Client: The site on the sulfur reduction protein DsrE, from Pseudomonadota, mixes nonpolar helical surface with acidic side chains. How can a nanobody cover the greasy part without leaving nearby charges unpartnered?

The target sequence is: MLPMTTVTVVIQNSPYKENNKAWHALRFAGAALAEDMAVRVHLLDDGVEVGRHSHKVPEGAVNLEELLSELIECGLEVRACGMALNDCSIDESAMLPGIERGSMKALANWVKNSEHVMVF

The starting nanobody is: EVQLVESGGGLVQAGGSLRLFCAASGFSVSTSFIAWLRQAPGKRREWVALIRKNGNPDYAKSVKDRFTISRDNAKNTVSLQMNSLKPEDTAIYFCAKRDFIDGRPYSSWGQGTQVTVSS

Co-folded model of the target and the binder:
């Protein structure tokens, strides 16, 4: 059995803004899971908003809260930068189940142990 | 047309066993990710088991070591062997193709098969 390829995905941008960069990050994460990769998402800066529950989904937009929840159930590992959560005044209880607290140290460890890194 | 049809549900006593089948048409199970999900009354649909393209299985913690997913490429079917059943396993069971169309993990669903576990 060949080792599974690992990708770390960093999401820096708010959901539903910035030309849908957060949505494209989750689309990539899904495609990578479909390629049988280990996929790790680190939410940074405004990207931590992707991981909160109770999104106000714009008319006609893909519901990223539902999408992220489904991806976590499909094996997506997710961490949200603790400093970014504080800066956005997001309580950890407001985050989707399965999202762990992250840090720059945790991100660096994931990057060190990944074959690929993608930033959105 | 992609179709998935579940069968094998029924009533069983706690501690018993049941085998579910998922018959696929319009695509090959041998090149697809196929999942079992379940939905209990008043609850959200939850993932139970996955068989990957390479044949490797994966399971939700609540069913690990009790349920076994397997694939029969010749019959184009996926099955779920459920052992040591508990009343909390009572649900409608669905099989689904995990294809990530438009980012969504599941795009095709069967109608489901009822599993009822009596205490």
């Amino acid at each position: 059995m060949l080792p599974m390829t690992t990708v770390t995905v960093v999401i820096q941008n708010s959901p539903y803004k910035e030309n849908n960069k957060a949505w494209h990050a989750l689309r990539f994460a899904g495609a990578a899971l479909a390629e049988d990769m280990a996929v790790r998402v680190h939410l940074l800066d405004d990207g931590v908003e992707v991981g909160r529950h109770s999104h106000k989904v714009p008319e006609g937009a893909v519901n990223l809260e539902e999408l992220l929840s489904e991806l976590i159930e499909c094996g997506l590992e997710v961490r949200a930068c603790g400093m970014a959560l504080n800066d956005c005044s997001i309580d950890e209880s407001a985050m989707l189940p399965g999202i762990e607290r992250g840090s720059m140290k945790a991100l660096a460890n994931w990057v060190k142990n990944s074959e690929h890194v993608m930033v959105f | 047309e992609v179709q998935l049809v579940e069968s094998g549900g029924g009533l069983v006593q706690a501690g018993g066993s049941l085998r579910l089948f998922c018959a696929a048409s319009g695509f090959s199970v041998s090149t697809s990710f196929i999942a079992w999900l379940r939905q209990a009354p008043g609850k959200r649909r939850e993932w139970v088991a996955l068989i990957r393209k390479n044949g490797n299985p994966d399971y939700a913690k609540s069913v690990k070591d009790r349920f076994t997913i397997s694939r029969d490429n010749a019959k184009n079917t996926v099955s779920l062997q459920m052992n040591s059943l508990k009343p909390e396993d009572t649900a409608i069971y669905f099989c689904a193709k995990r294809d990530f169309i438009d980012g969504r993990p599941y795009s095709s669903w069967g109608q489901g098969t009822q599993v009822t576990v009596s205490s």

Consultant: Every structure and outcome here is computed by a model, not measured in an assay. Numbering runs sequentially along each chain, without an antibody scheme.

Initially, the binder's CDR3 covers the helices: Phe100 lies against target Gly30, Leu33, Ala34, Leu71 and Cys74, with binder Arg98 and Pro105 also reaching Cys74. Binder Arg44, Arg52 and Arg104 form salt bridges with target Glu73, Asp36 and Glu70, respectively. This design is the current lead until a candidate outranks it.

Client: What happens with Arg52His in CDR2 and Pro105Ala in CDR3?

Consultant: The candidate ranks worse and cannot be placed confidently. Losing the bridge to target Asp36, or proline's fit against Glu70, Leu71 and Cys74, could be responsible.

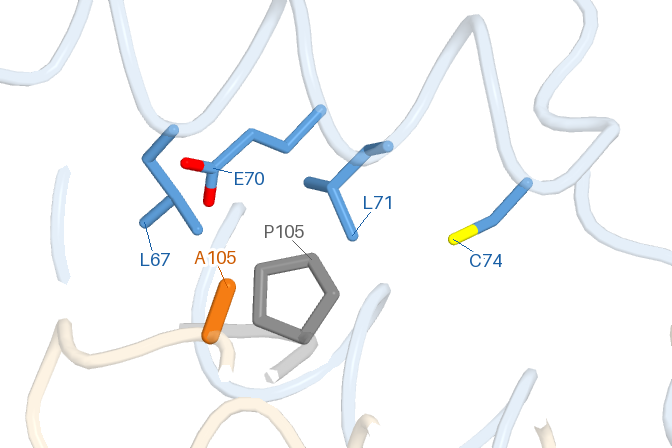
Pro105Ala near target Glu70, Leu71 and Cys74, with the old side chain gray, the new one orange and target residues blue. Only one of the repeated predictions is pictured each time, with dashes for its possible hydrogen bonds; the text goes by what most predictions agree on, which may be fewer bonds.

Client: And Arg104Lys in CDR3?

Consultant: It is a predicted loss, with no dependable pose. Arginine pairs with target Glu70, and since lysine is also positive, charge alone seems insufficient.

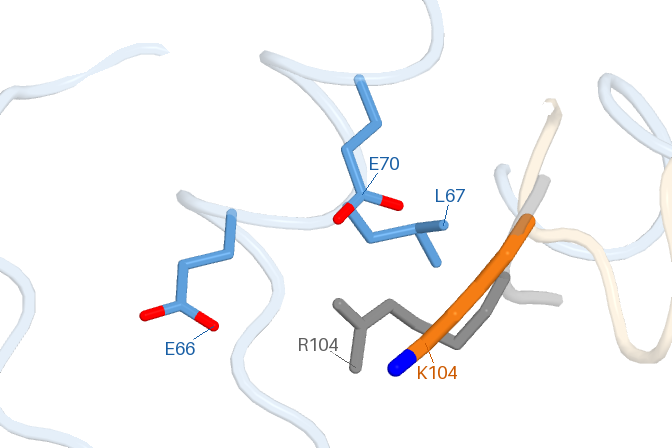
Arg104Lys beside target Glu66, Leu67 and Glu70.

Client: What about Ser32Ala in CDR1 with Phe100Tyr?

Consultant: This ranks better and becomes the current lead. Position 32 has no stable contact before or after. Tyrosine keeps an aromatic ring against target Gly30, Leu33, Ala34 and Leu71, though no longer Cys74. The contacts don't explain the gain, and neither replacement can be credited alone.

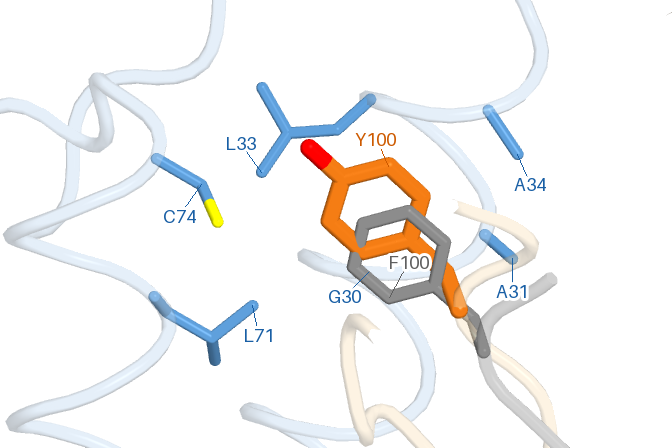
Phe100Tyr among target Gly30, Leu33, Ala34, Leu71 and Cys74.

Client: Arg98Val with Arg104Tyr?

Consultant: The calculation strongly disfavors the pair and finds no reliable placement. Arg98 rests on target Cys74, while Arg104 now only grazes target Val62, Leu67 and Glu70. Removing two positive charges near an acidic helix may contribute.

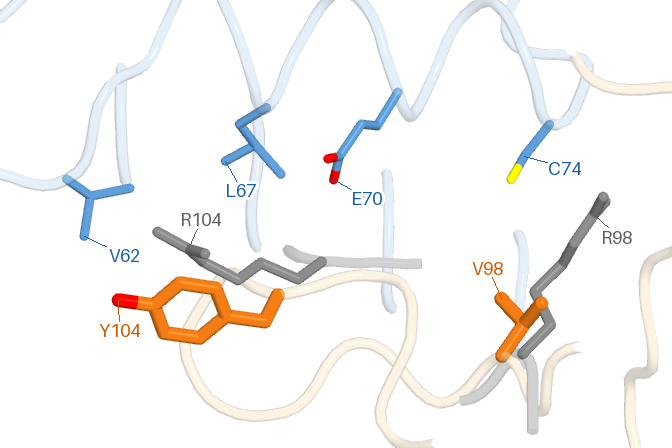
Arg98Val and Arg104Tyr with target Val62, Leu67, Glu70 and Cys74.

Client: How do Tyr100Val and Pro105Arg fare?

Consultant: They rank far worse, and the pose is uncertain. Both original rings cover the target's helices. Valine may reach too little of that surface, while arginine brings bulk and charge where proline meets target Leu71 and Cys74.

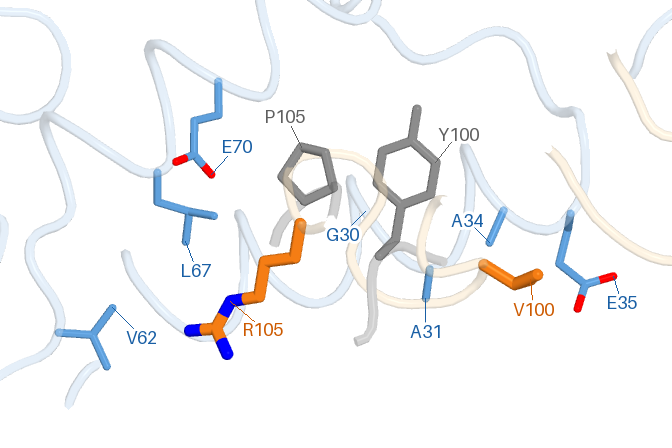
Tyr100Val and Pro105Arg laid onto the earlier pose, near target Gly30, Ala34, Leu67 and Glu70.

Client: What does Arg98His do alone?

Consultant: It gives a large predicted gain and joins Ala32 and Tyr100 in the current lead. Histidine touches target Cys74 as arginine does, but contacts elsewhere change. In the binder's framework, Leu37 now meets target Glu73, Arg45 forms a salt bridge with that glutamate, and Arg44 reaches target Pro97. Target Asp36 loses its bridge to binder Arg52 and its contact with binder Phe33, and Tyr100 leaves target Leu71. Perhaps the shorter, mostly neutral histidine lets the framework settle against the target.

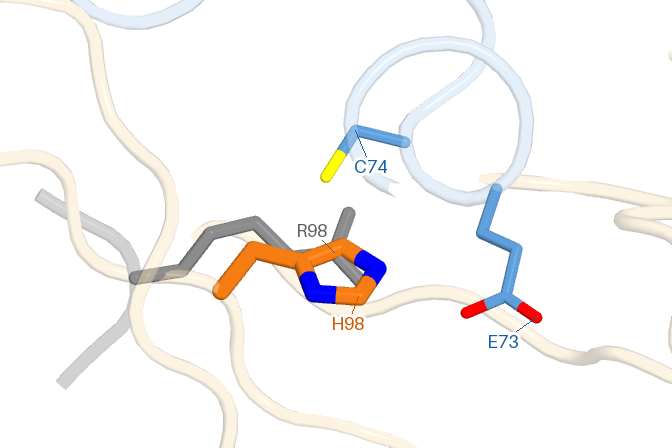
Arg98His beside target Glu73 and Cys74.

Client: Then Lys53Ser in CDR2 with His98Tyr?

Consultant: That candidate is far less likely to bind, by the model. Serine keeps the backbone hydrogen bond to target Asp36, but loses lysine's packing there and its hydrogen bond to the target's Ala34 backbone. Tyrosine retains target Cys74, adds Ala34 and hydrogen-bonds to the Gly30 backbone. New contacts evidently don't guarantee a better ranking.

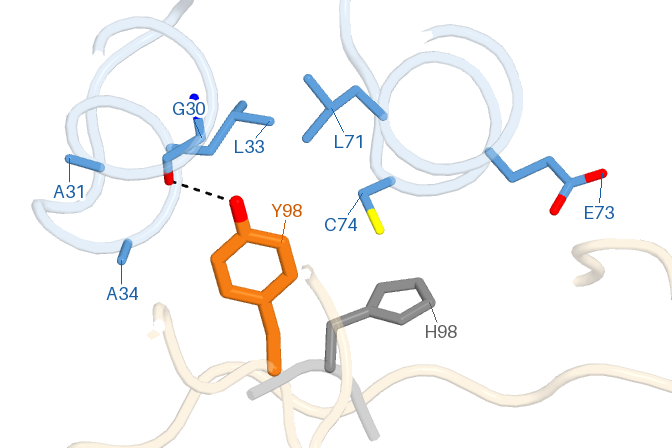
His98Tyr near target Gly30, Ala34 and Cys74.

Client: And Lys53Gly with Tyr100Phe?

Consultant: A large predicted loss follows, without a trustworthy pose. Glycine removes the side chain reaching target Ala34 and may loosen CDR2. Phenylalanine strips the hydroxyl from a ring now contacting target Gly30, Leu33, Ala34 and Cys74. Either could matter.

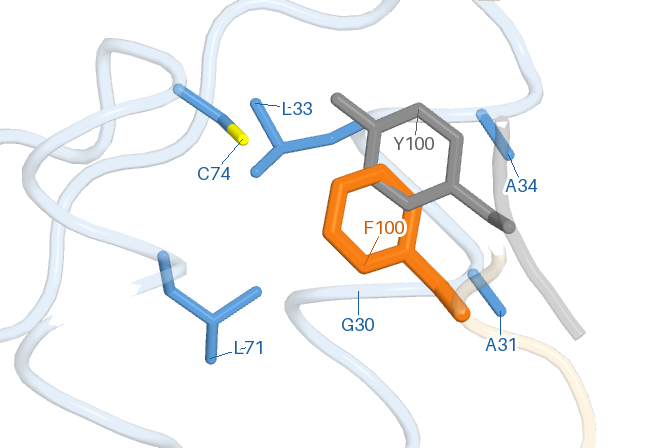
Tyr100Phe among target Gly30, Leu33, Ala34 and Cys74.

Client: Suppose CDR2 takes Arg52Glu and Asn56Asp?

Consultant: It ranks far worse. Arg52 lies against target Met4, Asp36 and Ala38, while Asn56 touches target Leu2 and Met4 and hydrogen-bonds to the Leu2 backbone. Neither acid holds a lasting contact, possibly through repulsion from Asp36. The binder shifts, gaining contacts with target Ser69 and Glu70 but losing framework contacts with Glu73 and Gly75.

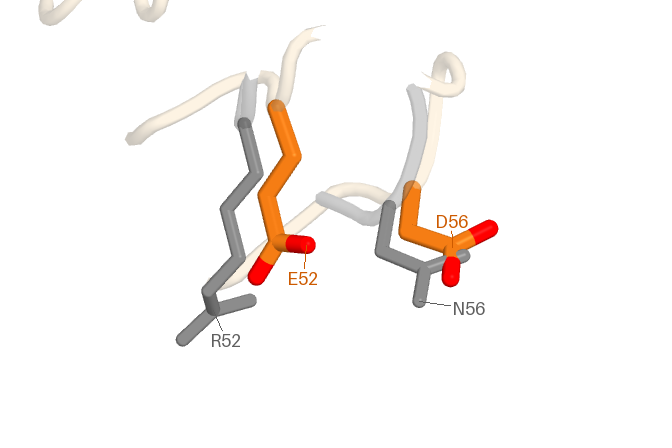
Arg52Glu and Asn56Asp, with the old binder laid onto the new pose and no target residue close enough to draw.

Client: What about Asn56Arg with Pro105Ile?

Consultant: Together they are predicted to be very harmful, leaving the placement unresolved. Arginine may disrupt asparagine's hydrogen bond to target Leu2. Isoleucine stays nonpolar but lacks proline's backbone constraint beside target Glu70, Leu71 and Cys74.

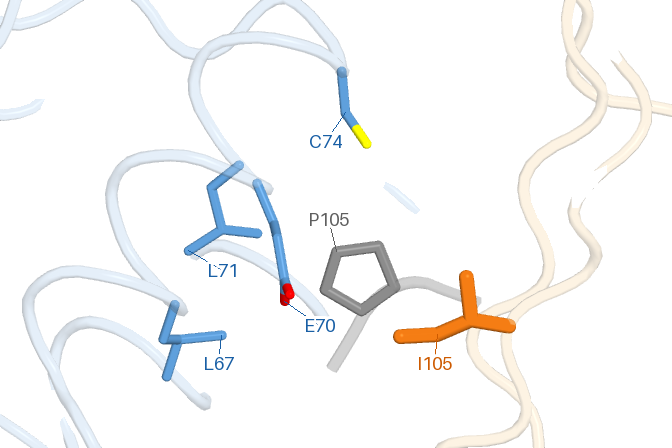
Pro105Ile laid onto the earlier pose, beside target Glu70, Leu71 and Cys74.

Client: Tyr100Ser with Arg104Glu?

Consultant: This is strongly disfavored, and no convincing complex emerges. Serine cannot match the ring's cover over target Leu33 and Ala34. Arg104 only brushes target Val62 and Leu67, but glutamate there might be repelled by nearby Glu70.

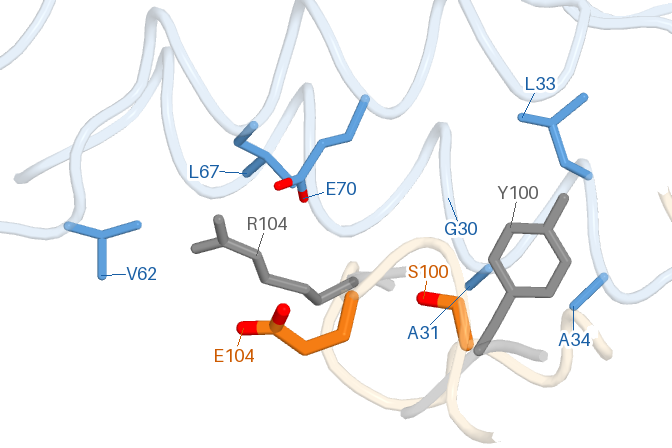
Tyr100Ser and Arg104Glu with target Leu33, Ala34, Val62, Leu67 and Glu70.

Client: How about Phe33Leu in CDR1 and Gly103Tyr in CDR3?

Consultant: The pair ranks far worse, with no reliable pose. Binder Phe33 lightly touches target Leu33 and Cys74, and Gly103 skims the helices around target Arg27, Gly30 and Ala31. Tyrosine may not fit there, though its effect isn't isolated.

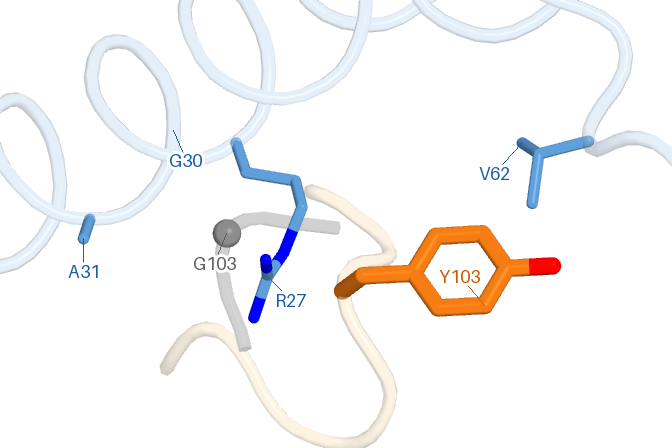
Gly103Tyr near target Arg27, Gly30, Ala31 and Val62.

Client: What does Arg104Lys do in the current lead?

Consultant: Here it is a large predicted loss, and the model cannot settle on a placement. Arginine's faint contacts with target Val62 and Leu67 don't explain that.

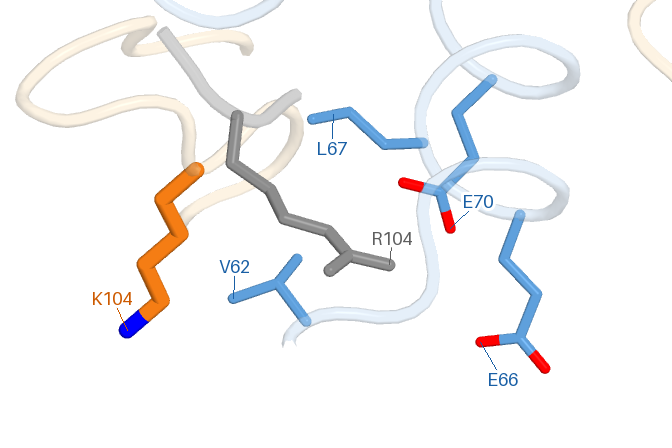
Arg104Lys near target Val62, Glu66, Leu67 and Glu70.

Client: And Asn54Tyr in CDR2?

Consultant: By the model, it is far less likely to bind, and its pose is doubtful. Asparagine nestles against target Leu2 and Asp36, with a backbone hydrogen bond to the latter. A bulky ring may prevent that close approach.

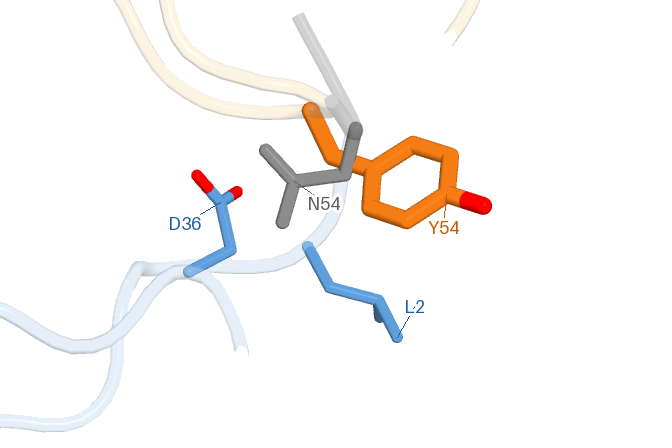
Asn54Tyr beside target Leu2 and Asp36.

Client: Arg52Ile by itself?

Consultant: It ranks far worse and has no credible pose. Short, branched and uncharged, isoleucine probably cannot reproduce arginine's reach across target Met4, Asp36 and Ala38.

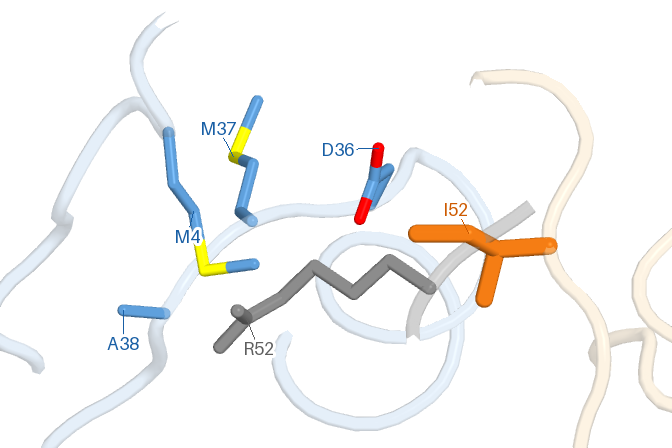
Arg52Ile near target Met4, Asp36, Met37 and Ala38.

Client: What about Lys53Tyr with Asn56Trp?

Consultant: The calculation strongly disfavors them and leaves the complex uncertain. The original side chains hydrogen-bond to the target backbone at Ala34 and Leu2, and large aromatics may spoil that geometry.

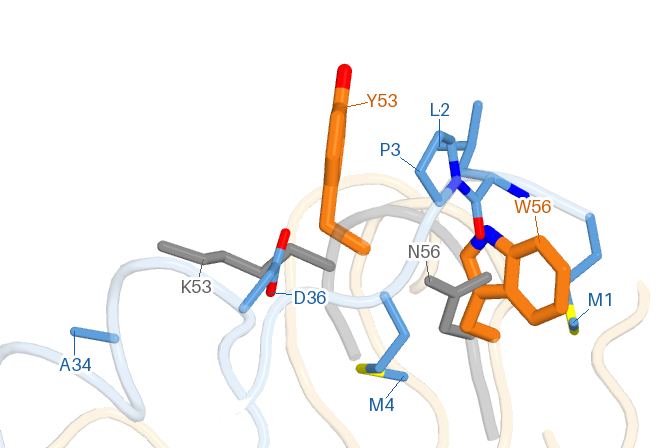
Lys53Tyr and Asn56Trp laid onto the earlier pose, near target Leu2, Met4, Ala34 and Asp36.

Client: How does Arg52Tyr fare?

Consultant: It is predicted to be very harmful. Tyrosine keeps target Met4 and Asp36 but loses Ala38. Binder Asn56 and Pro57 pick up target Met1, while Asn54 stops packing against Asp36. Binder Lys61 also moves away from the like charge of target Arg79, without rescuing the candidate. Positive charge near Asp36 may matter even without a salt bridge.

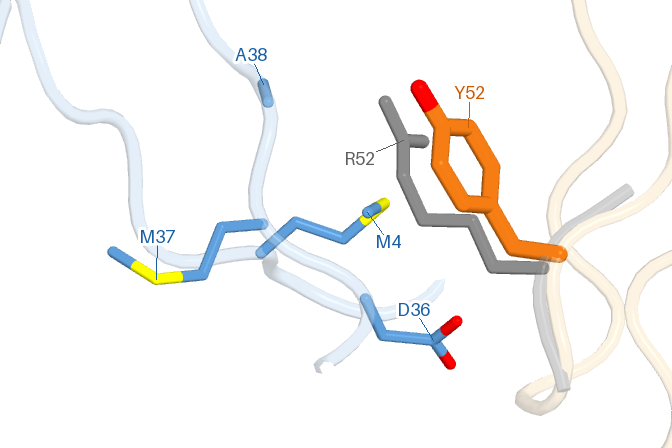
Arg52Tyr beside target Met4, Asp36, Met37 and Ala38.

Client: And Arg52Phe with Asp102Asn in CDR3?

Consultant: That ranks far worse. Phenylalanine touches target Met4 and Asp36 and trades Ala38 for Met37. Again, contacts with target Met1 appear and Asn54 loses its packing against Asp36. At binder position 102, a salt bridge to target Arg27 becomes a hydrogen bond. Either lost charge could contribute.

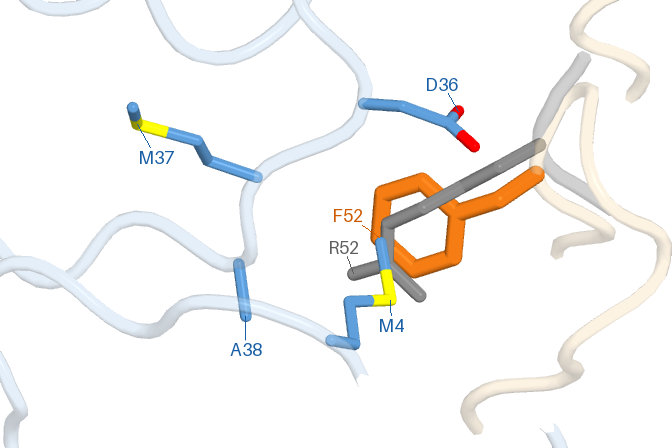
Arg52Phe with target Met4, Asp36, Met37 and Ala38.

Client: Which design is best overall?

Consultant: The one carrying Ser32Ala, Arg98His and Phe100Tyr. It ranks far better than the start, with a confidently predicted interface.

Its sequence is: EVQLVESGGGLVQAGGSLRLFCAASGFSVSTAFIAWLRQAPGKRREWVALIRKNGNPDYAKSVKDRFTISRDNAKNTVSLQMNSLKPEDTAIYFCAKHDYIDGRPYSSWGQGTQVTVSS

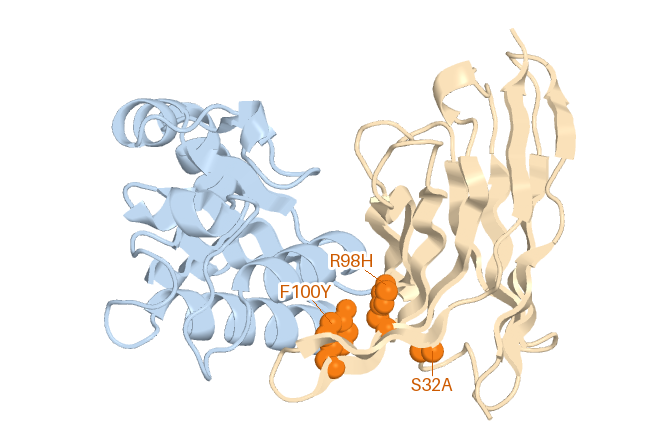
The whole final complex, target pale blue and binder pale orange, with side chains that differ from the start as orange spheres.

Client: So what does this target want from a binder?

Consultant: The predictions favor rings in CDR3 over the target's helices: His98 at target Cys74, Tyr100 over Gly30, Leu33 and Ala34, and Pro105 against Glu70 and Leu71. Only histidine's benefit is isolated. In CDR2, they favor long, positive Arg52 and Lys53 near target Asp36, and compact, polar Asn54 and Asn56 near target Leu2. Binder Arg45, Lys61 and Asp102 supply opposite charges for target Glu73, Glu100 and Arg27, while framework Leu37, Arg44 and Trp47 add packing.

They also favor keeping arginine at binder position 104, despite its slight contact. They disfavor aromatic or acidic replacements at those CDR2 positions, small side chains at 100 and bulk at 103, though much of that evidence comes from paired replacements.